# Tuning a nanobody against an iron-sulfur cluster assembly protein

An arginine on a helix of the target meets the starting nanobody through a salt bridge, a hydrogen bond and an aromatic ring. That target is an iron-sulfur cluster assembly accessory protein from Lentisphaerota.

Target sequence: MTITESARERLQVLLGRAASSSTGFRYRGHVGTCRGSTPLLYPAEKAGEGEKDVVCNGIQFFVPERFRELFDVVTLDFDDAPLFRRGLYLTWPHGTAACGCQCHD

Starting nanobody, a 124-residue VHH: QVQLVESGGGSVQAGGSLRLSCAASGSISSFFSVAWFRQAPGKGREGVAVIRNGKTYADAVKGRFTISQDNAKNTLYLQMNSLKPEDTAMYYCAADRDAVIPENPFNPNFFDYWGQGTQVTVSS

Backbone model:
């Protein structure tokens, strides 16, 4: 997952609003169309069984195996425009983007 | 700016029914989360019902209240049946665009948009 600076900042805010035990976000795919969808994120304390710990641009993620392929290819961005604000959203990969974050197993 | 406006509040006797409406100035379907909260005098704001990836109700209202959404009319509803004096409160519509789902589904810090409220009064 590539994460823009604006999305990283938004995720830090949202993590601060979550329970104090939360250390990152569980990634559960998306809602909406597959090419411009809203990510499903759950503040969580630790990886569950069969989940992988991944850090992208300083944000901790917990990634279930079934979402690993999708997670590895999407870009997460944030739209806070004054009108028609979109929030956090995913863009579909084009296969050539450099990762702006460090992702580890 | 998105605005949320509640209506349908009023006074009713215990056992009665009311339907609250929340009109959104933007498309209500663009929100990931929509909810009703309430606040009784001298108490904190508490969650009543939320729609996210499903419907969740506070225990105190389960079986009596139904949250629903009409995208064509751009409106969120709360059908309140079998009303009790304990349901007396200011009722607020709330919404958020991010699909970030806290462990407490009624955590008010995860709702960026709020209406001004509509009063519901249930007399015994």
């Amino acid at each position: 997952m590539t994460i823009t600076e604006s999305a990283r900042e938004r995720l830090q805010v949202l993590l601060g609003r979550a329970a104090s035990s939360s250390t990152g976000f569980r990634y559960r795919g998306h809602v909406g169309t597959c090419r411009g969808s809203t990510p499903l994120l759950y503040p969580a304390e630790k990886a569950g069984e069969g989940e992988k710990d991944v850090v992208c641009n300083g944000i901790q993620f917990f990634v279930p195996e079934r979402f690993r392929e999708l997670f590895d290819v999407v870009t997460l961005d944030f739209d806070d425009a004054p009108l028609f604000r979109r929030g956090l959203y995913l863009t579909w990969p084009h296969g050539t983007a450099a990762c702006g974050c460090q992702c580890h197993d | 700016q998105v605005q949320l406006v509640e209506s349908g509040g009023g006074s009713v006797q215990a056992g009665g029914s009311l339907r609250l409406s929340c009109a959104a100035s933007g498309s209500i379907s663009s929100f990931f989360s929509v909810a009703w909260f309430r606040q009784a005098p001298g108490k904190g704001r508490e969650g009543v019902a939320v729609i996210r990836n499903g419907k969740t109700y506070a225990d105190a209202v389960k079986g009596r209240f139904t949250i629903s959404q009409d995208n064509a009319k751009n409106t969120l509803y709360l059908q309140m049946n079998s009303l009790k004096p304990e349901d007396t409160a200011m009722y607020y519509c709330a919404a958020d665009r991010d699909a970030v789902i806290p462990e407490n589904p009624f955590n008010p810090n995860f709702f960026d948009y709020w209406g001004q409220g509509t009063q519901v009064t249930v007399s015994s």

Numbering runs sequentially along each chain, without an antibody scheme. The arginine is target R17, and its partners are N109, F110 and D112 in the binder's CDR3 loop. Binder residues 99 to 101 lie along a target strand, pairing backbones with its L41. Binder D98 and D112 form salt bridges with target R10, while binder R97 lies against target R85 and R86.

All structures and outcomes here are computed predictions, so real binding may differ. Each design is made from the best one so far, called the parent.

## Design 1: S30M and N109Q

Problem: How do S30M in CDR1 and N109Q in CDR3 affect recognition of the target?

Solution: Predicted recognition improves, and both mutations carry forward. Q109 rests against target R17 and hydrogen-bonds to it through its backbone, as asparagine does. Position 30 has no consistent contact before or after. The contacts don't explain the gain, and neither mutation can be credited from this design alone.

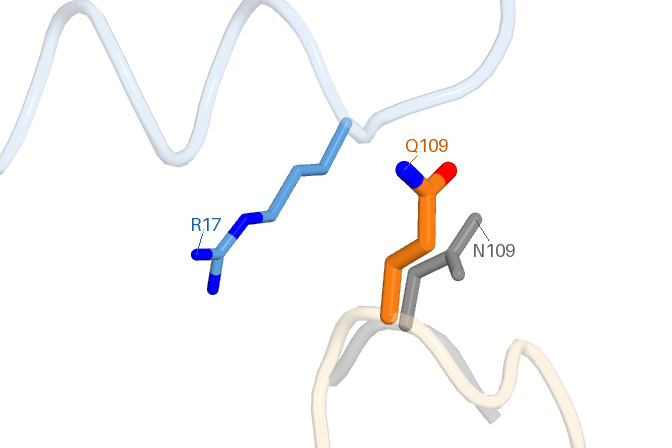
N109Q beside target R17, with the old side chain gray, the new one orange and the target blue. In every panel, a dashed line is a polar contact in that particular model; the text follows the consensus of the predictions, so the two can differ.

## Design 2: Q109W

Problem: Would Q109W be preferred over the parent for engaging the target?

Solution: No, the parent is predicted to bind far better. Tryptophan keeps both the backbone hydrogen bond and the packing with target R17, so no lost contact accounts for this. Its bulky ring may suit the spot less well than a flexible polar amide.

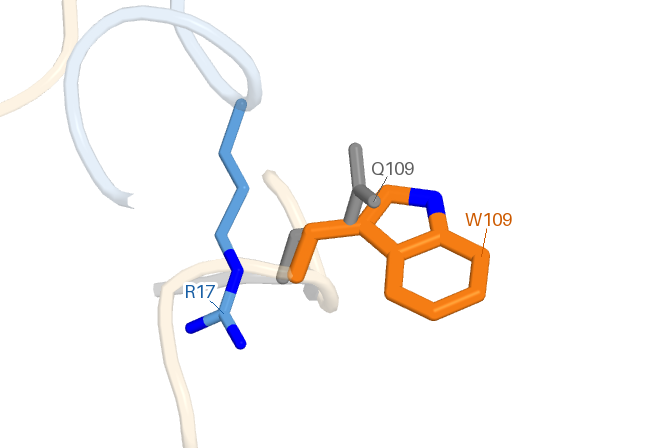
Q109W beside target R17.

## Design 3: R97I and I101V

Problem: If built, would a variant with R97I and I101V in CDR3 beat the parent?

Solution: Probably not; it is predicted to fall short. Position 97 shifts from target R86 to R85 and G87. The shorter V101 keeps its backbone bond to target L41 and its contact with Y42, but no longer reaches L40. That lost hydrophobic contact could be the cost, though the mutations aren't separated.

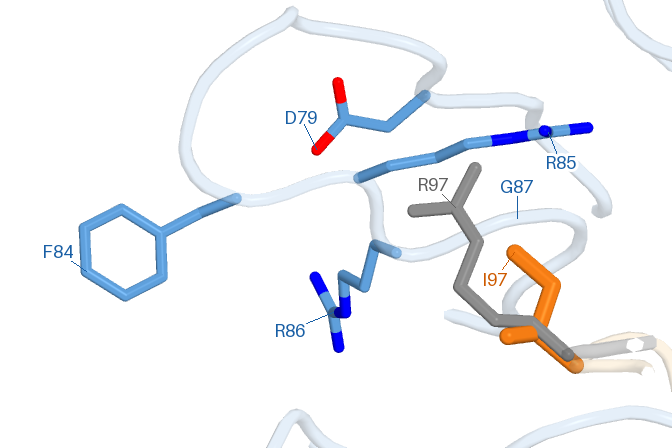
R97I among target R85, R86 and G87.

## Design 4: R97Y and N107D

Problem: Is my colleague right that R97Y with N107D binds more poorly than the parent?

Solution: Yes, according to the prediction. Tyrosine sits against target R86, as arginine does. In CDR3, N107 hydrogen-bonds to the backbone of target R17, whereas D107 only grazes that residue. Aspartate lacks the amide's hydrogen-bond donor, which may explain part of the loss.

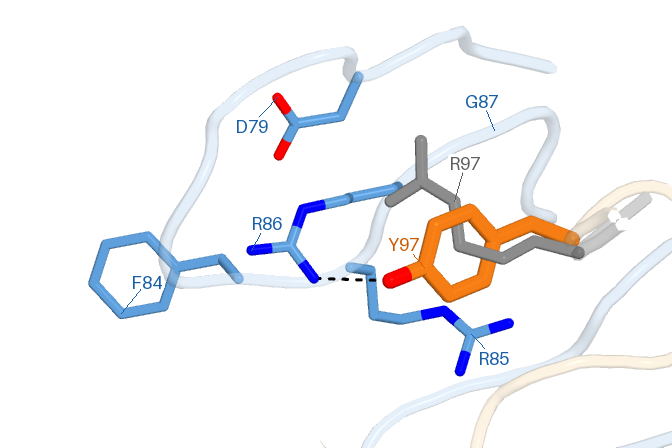
R97Y near target R85, R86 and G87.

## Design 5: A99P and V100L

Problem: Quick check on A99P with V100L: gain, loss or wash?

Solution: A large predicted loss. In the parent, A99 touches target L40 and pairs backbones with L41, while V100 rests on target L41 and P43. The variant cannot be placed reliably. Proline has no backbone NH and may disrupt the pairing, though the larger leucine could also contribute.

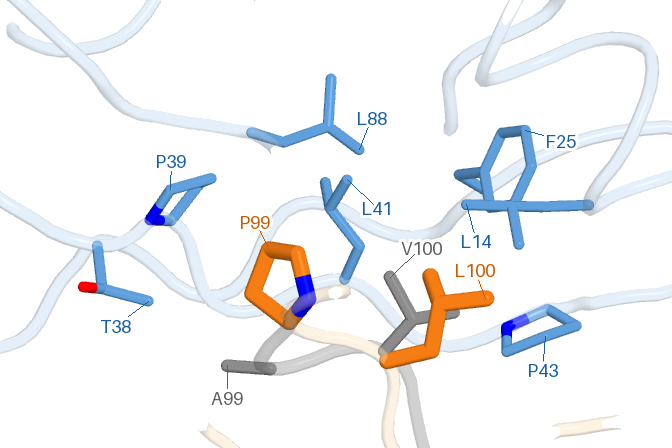
A99P and V100L with target L14, F25, L41 and P43.

## Design 6: R97L

Problem: What does R97L do to recognition of the target?

Solution: Recognition is predicted to improve, and this becomes the parent. Leucine trades contact with target R86 for packing against R85 and G87. A plausible reading is that it removes a positive charge from an arginine-rich patch while fitting against the nonpolar stem of target R85.

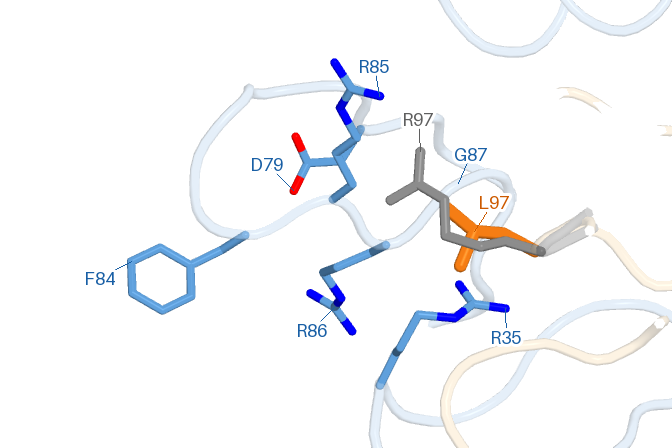
R97L among target R35, R85, R86 and G87.

## Design 7: L97E

Problem: Is L97E preferable to the parent for engaging the target?

Solution: No, modelled binding is far better for the parent. Glutamate gains a salt bridge with target R85 and touches R86, but leaves G87. Binder I101 also loses target L40. Matching the patch's charge apparently cannot replace leucine's fit.

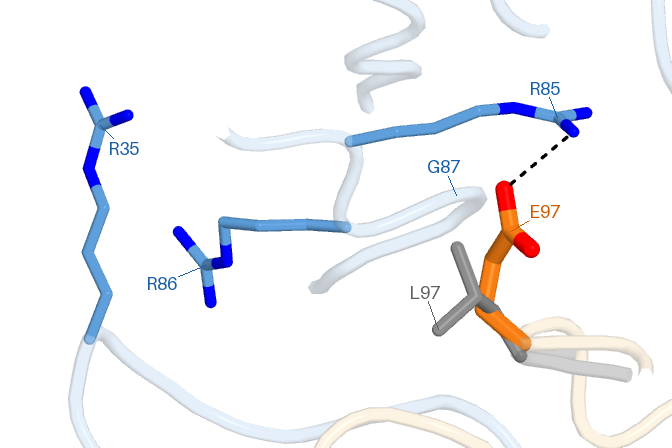
L97E with target R85, R86 and G87.

## Design 8: Y113Q

Problem: Assuming Y113Q were built, would it outdo the parent?

Solution: Probably not; it is expected to fall far short. Y113, at the end of CDR3, hydrogen-bonds to target R85 in the parent, and with glutamine no dependable binding arrangement emerges. Glutamine can hydrogen-bond too, so the ring's reach or its support of the loop may be what matters.

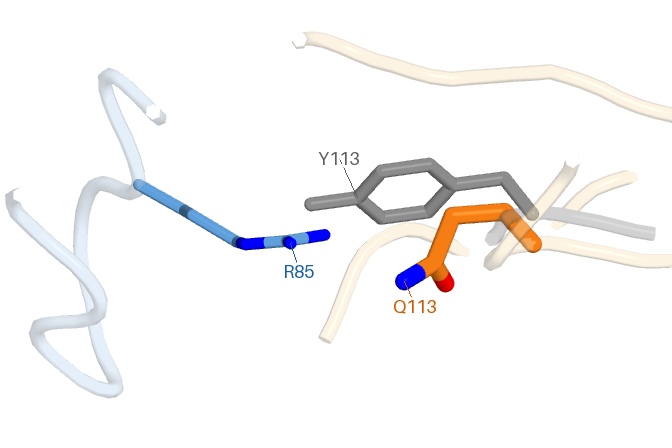
Y113Q beside target R85.

## Design 9: A99E

Problem: My colleague thinks A99E weakens binding. Is that so?

Solution: Yes, predicted binding is much weaker. Alanine lies against target L40 where the backbones pair, and with glutamate the binder's position becomes uncertain. Burying a charge beside that hydrophobic residue is probably costly.

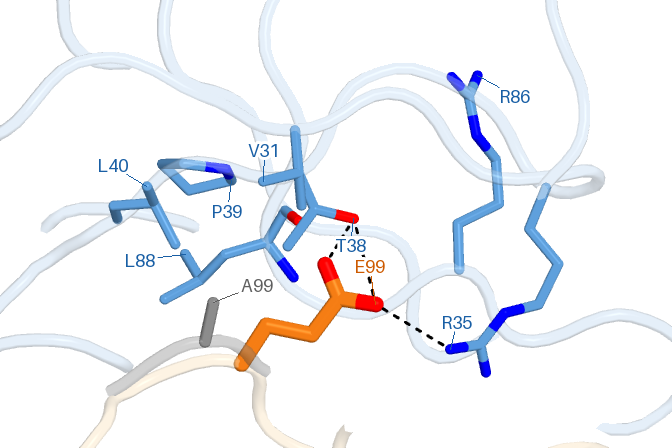
A99E near target V31, T38 and L40.

## Design 10: P102F and F110Y

Problem: P102F plus F110Y, both in CDR3: gain, loss or wash?

Solution: A large computed loss. The parent's P102 only brushes target P43, while F110 nestles against target L14, R17 and A18. The variant yields no trustworthy complex. Losing proline's rigidity, adding a hydroxyl at 110, or both could be responsible.

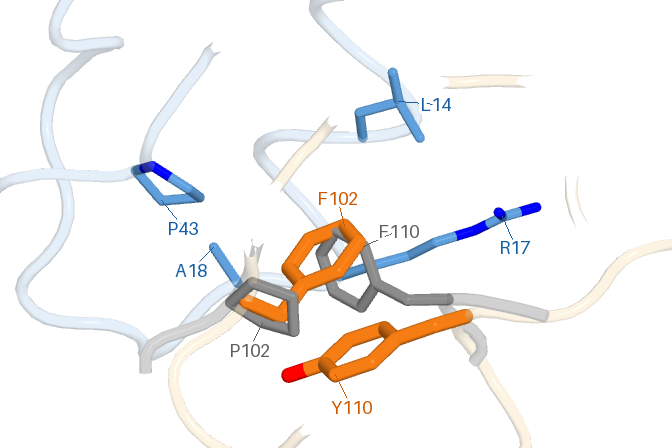
P102F and F110Y with target L14, R17, A18 and P43.

## Design 11: A99V

Problem: Could you help me understand how A99V affects recognition?

Solution: Predicted recognition suffers badly. Alanine's contacts with target L40 and L41 give way to an unresolved interface. Valine is uncharged, so charge cannot be the only hazard here. Its branching close to the backbone may crowd the paired strands.

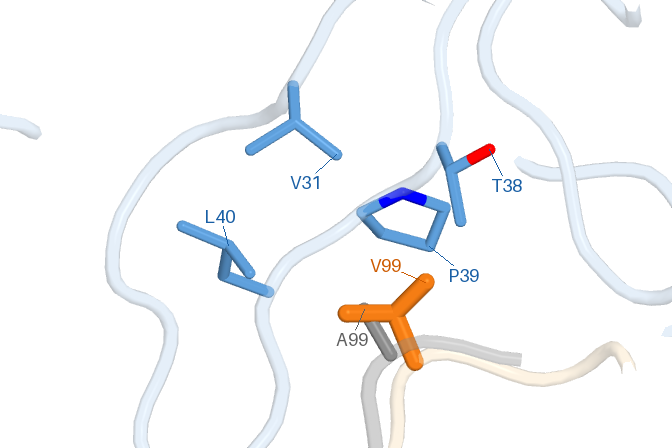
A99V near target V31, T38, P39 and L40.

## Design 12: M30S

Problem: Would M30S, which restores the starting serine, be preferred over the parent?

Solution: No, the parent is expected to bind far better. Methionine only skims target R85, and serine has no lasting contact. This isolates M30 as valuable in this parent, although so faint a contact doesn't explain so large an effect.

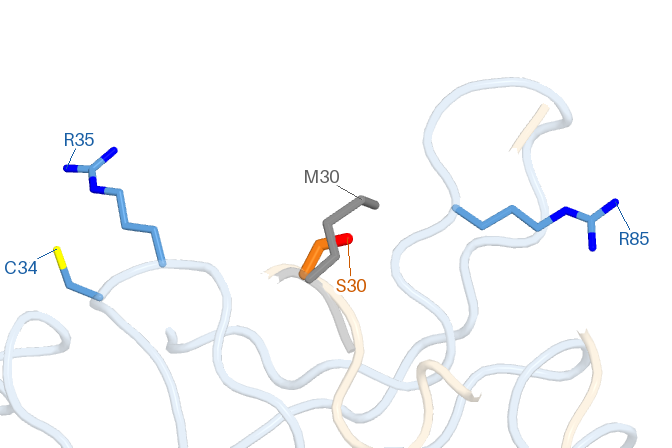
M30S with target C34, R35 and R85.

## Design 13: F32W and N53R

Problem: Would a binder built with F32W in CDR1 and N53R in CDR2 beat the parent?

Solution: Probably not; its predicted binding is weaker. Tryptophan keeps phenylalanine's contact with target V31, while R53 loses asparagine's light touch on target L40. Either the larger ring or the added positive charge could be at fault.

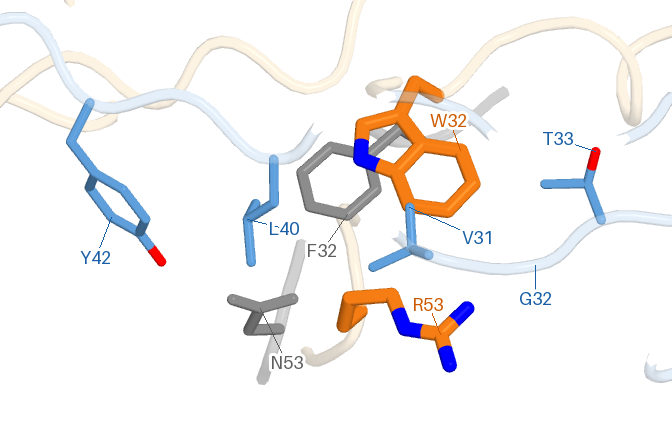
F32W and N53R near target V31, L40 and Y42.

## Design 14: L97Y

Problem: Does L97Y bind more poorly than the parent, as my colleague suspects?

Solution: Yes, the prediction agrees. Tyrosine gives up leucine's packing with target R85 and G87 for glancing contact with T38 and R86. Binder V100 also loses target F25, and binder Y113 its hydrogen bond to target R85. A flat ring seems to fit here less well than leucine.

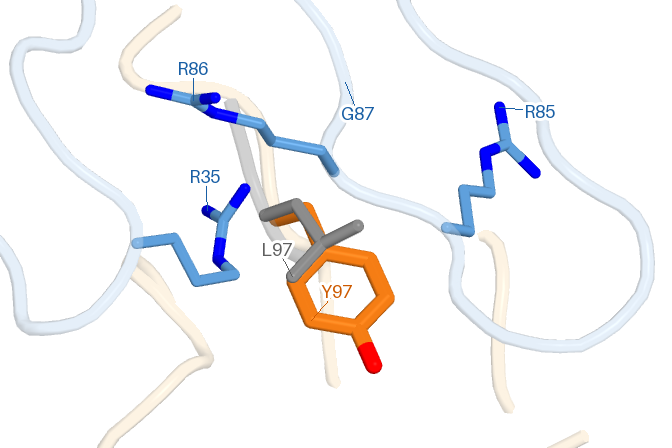
L97Y among target R35, R85, R86 and G87.

## Design 15: F32V and A99L

Problem: Sanity check on F32V with A99L: gain, loss or wash?

Solution: A predicted wash, so the parent stays. V32 leaves target V31 and only grazes R35 and T38. L99 keeps alanine's contacts with target L40 and L41 and extends to V31 and T38. Leucine may be filling space vacated by the ring at 32, which would explain why a larger residue is tolerated this time.

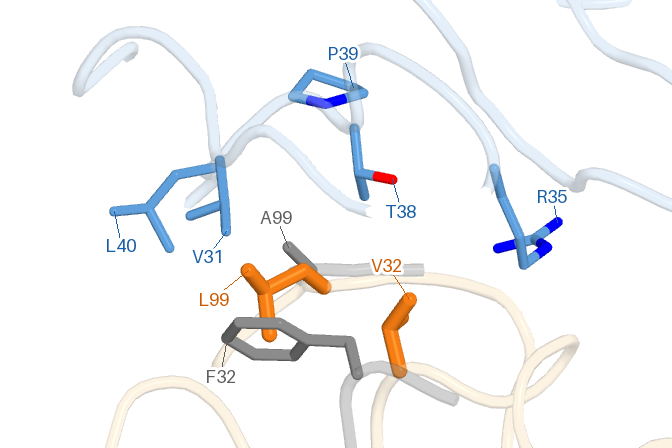
A99L and F32V with target V31, R35, T38 and L40.

## Design 16: I101V and Y113R

Problem: How does recognition respond to I101V with Y113R?

Solution: It suffers greatly in the prediction. The parent's I101 lies on target L40 and Y42, and Y113 bonds to target R85, but the variant has no reliable placement. R113 might repel that arginine, and valine offers less hydrophobic surface. Their shares of the loss are unknown.

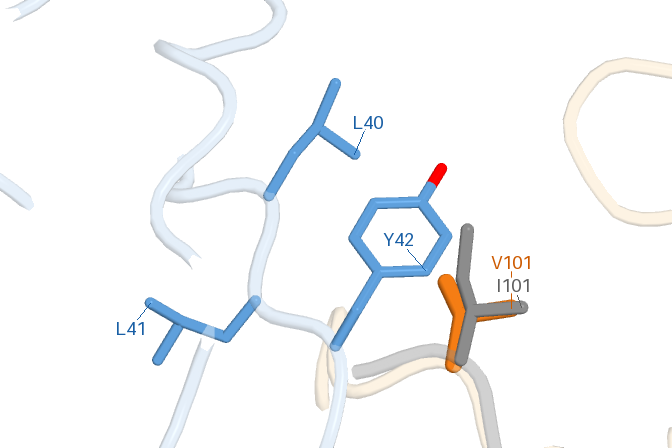
I101V beside target L40, L41 and Y42.

## Design 17: F110Y

Problem: Would F110Y alone be favored over the parent?

Solution: No, the parent's computed binding is far better. Phenylalanine sits against L14, R17 and A18 of the target, and adding a hydroxyl leaves the complex ill-defined. There may be no room or hydrogen-bond partner for it. This mutation could by itself account for design 10.

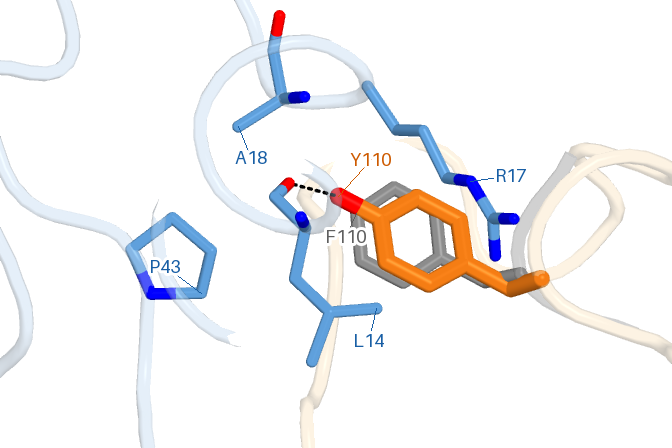
F110Y with target L14, R17, A18 and P43.

## Design 18: F32Y

Problem: If F32Y were built, would it beat the parent?

Solution: Most likely, yes; predicted binding improves, and it becomes the parent. Tyrosine keeps the ring's contact with target V31, while binder Y113 loses its hydrogen bond to target R85. The hydroxyl may suit a partly exposed position, but no new contact explains the gain.

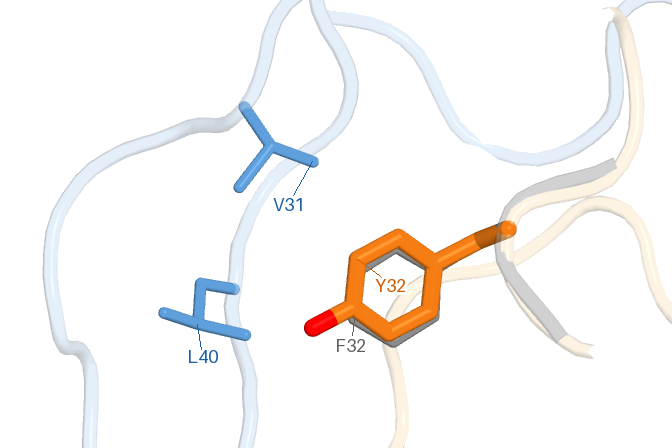
F32Y beside target V31 and L40.

## Design 19: M30E

Problem: My colleague expects M30E to bind less well than the parent. Is that true?

Solution: Yes, modelled binding is weaker. In this parent, M30 lies against target R35 and hydrogen-bonds to it through its backbone. Glutamate holds no stable contact, and binder L97 loses target R35 too. New hydrogen bonds from binder Q1 and Y113 to target P82 and R85, respectively, apparently don't compensate.

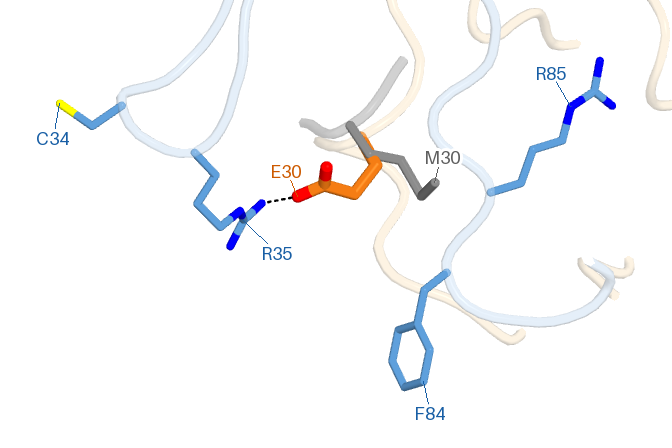
M30E with target C34, R35, F84 and R85.

## The best design

Design 18 is the best overall. It carries S30M, F32Y, R97L and N109Q, has a confidently modelled interface, and is predicted to bind far better than the start.

Final sequence: QVQLVESGGGSVQAGGSLRLSCAASGSISMFYSVAWFRQAPGKGREGVAVIRNGKTYADAVKGRFTISQDNAKNTLYLQMNSLKPEDTAMYYCAADLDAVIPENPFNPQFFDYWGQGTQVTVSS

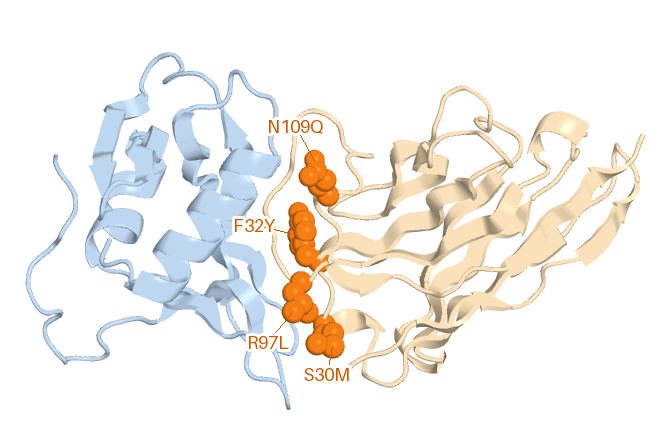
The final complex, with the target pale blue, the binder pale orange and the mutated side chains as orange spheres.

## What this target wants

The predictions favor an interface carried by CDR3. Binder A99 and I101 pair backbones with target L41, while V100 and F110 cover the hydrophobic surface around target L14 and P43. Acidic D98 and D112, never varied here, bridge to target R10, with D112 also reaching R17. The amide residues N107 and Q109 complete the binder's hold on that arginine.

Near target R35 and R85, the predictions favor nonpolar, nonaromatic side chains: methionine at binder position 30 and leucine at 97. Glutamate fares worse at both despite the nearby positive charges. Tyrosine is the preferred residue among those tried at 32 and 113.

The changes to avoid in the binder are a hydroxyl on F110, tryptophan at 109, serine at 30, and charge or an aromatic ring at 97. Position 99 is best left as alanine while a ring occupies 32, since its only tolerated replacement comes with a smaller residue there and brings no predicted gain.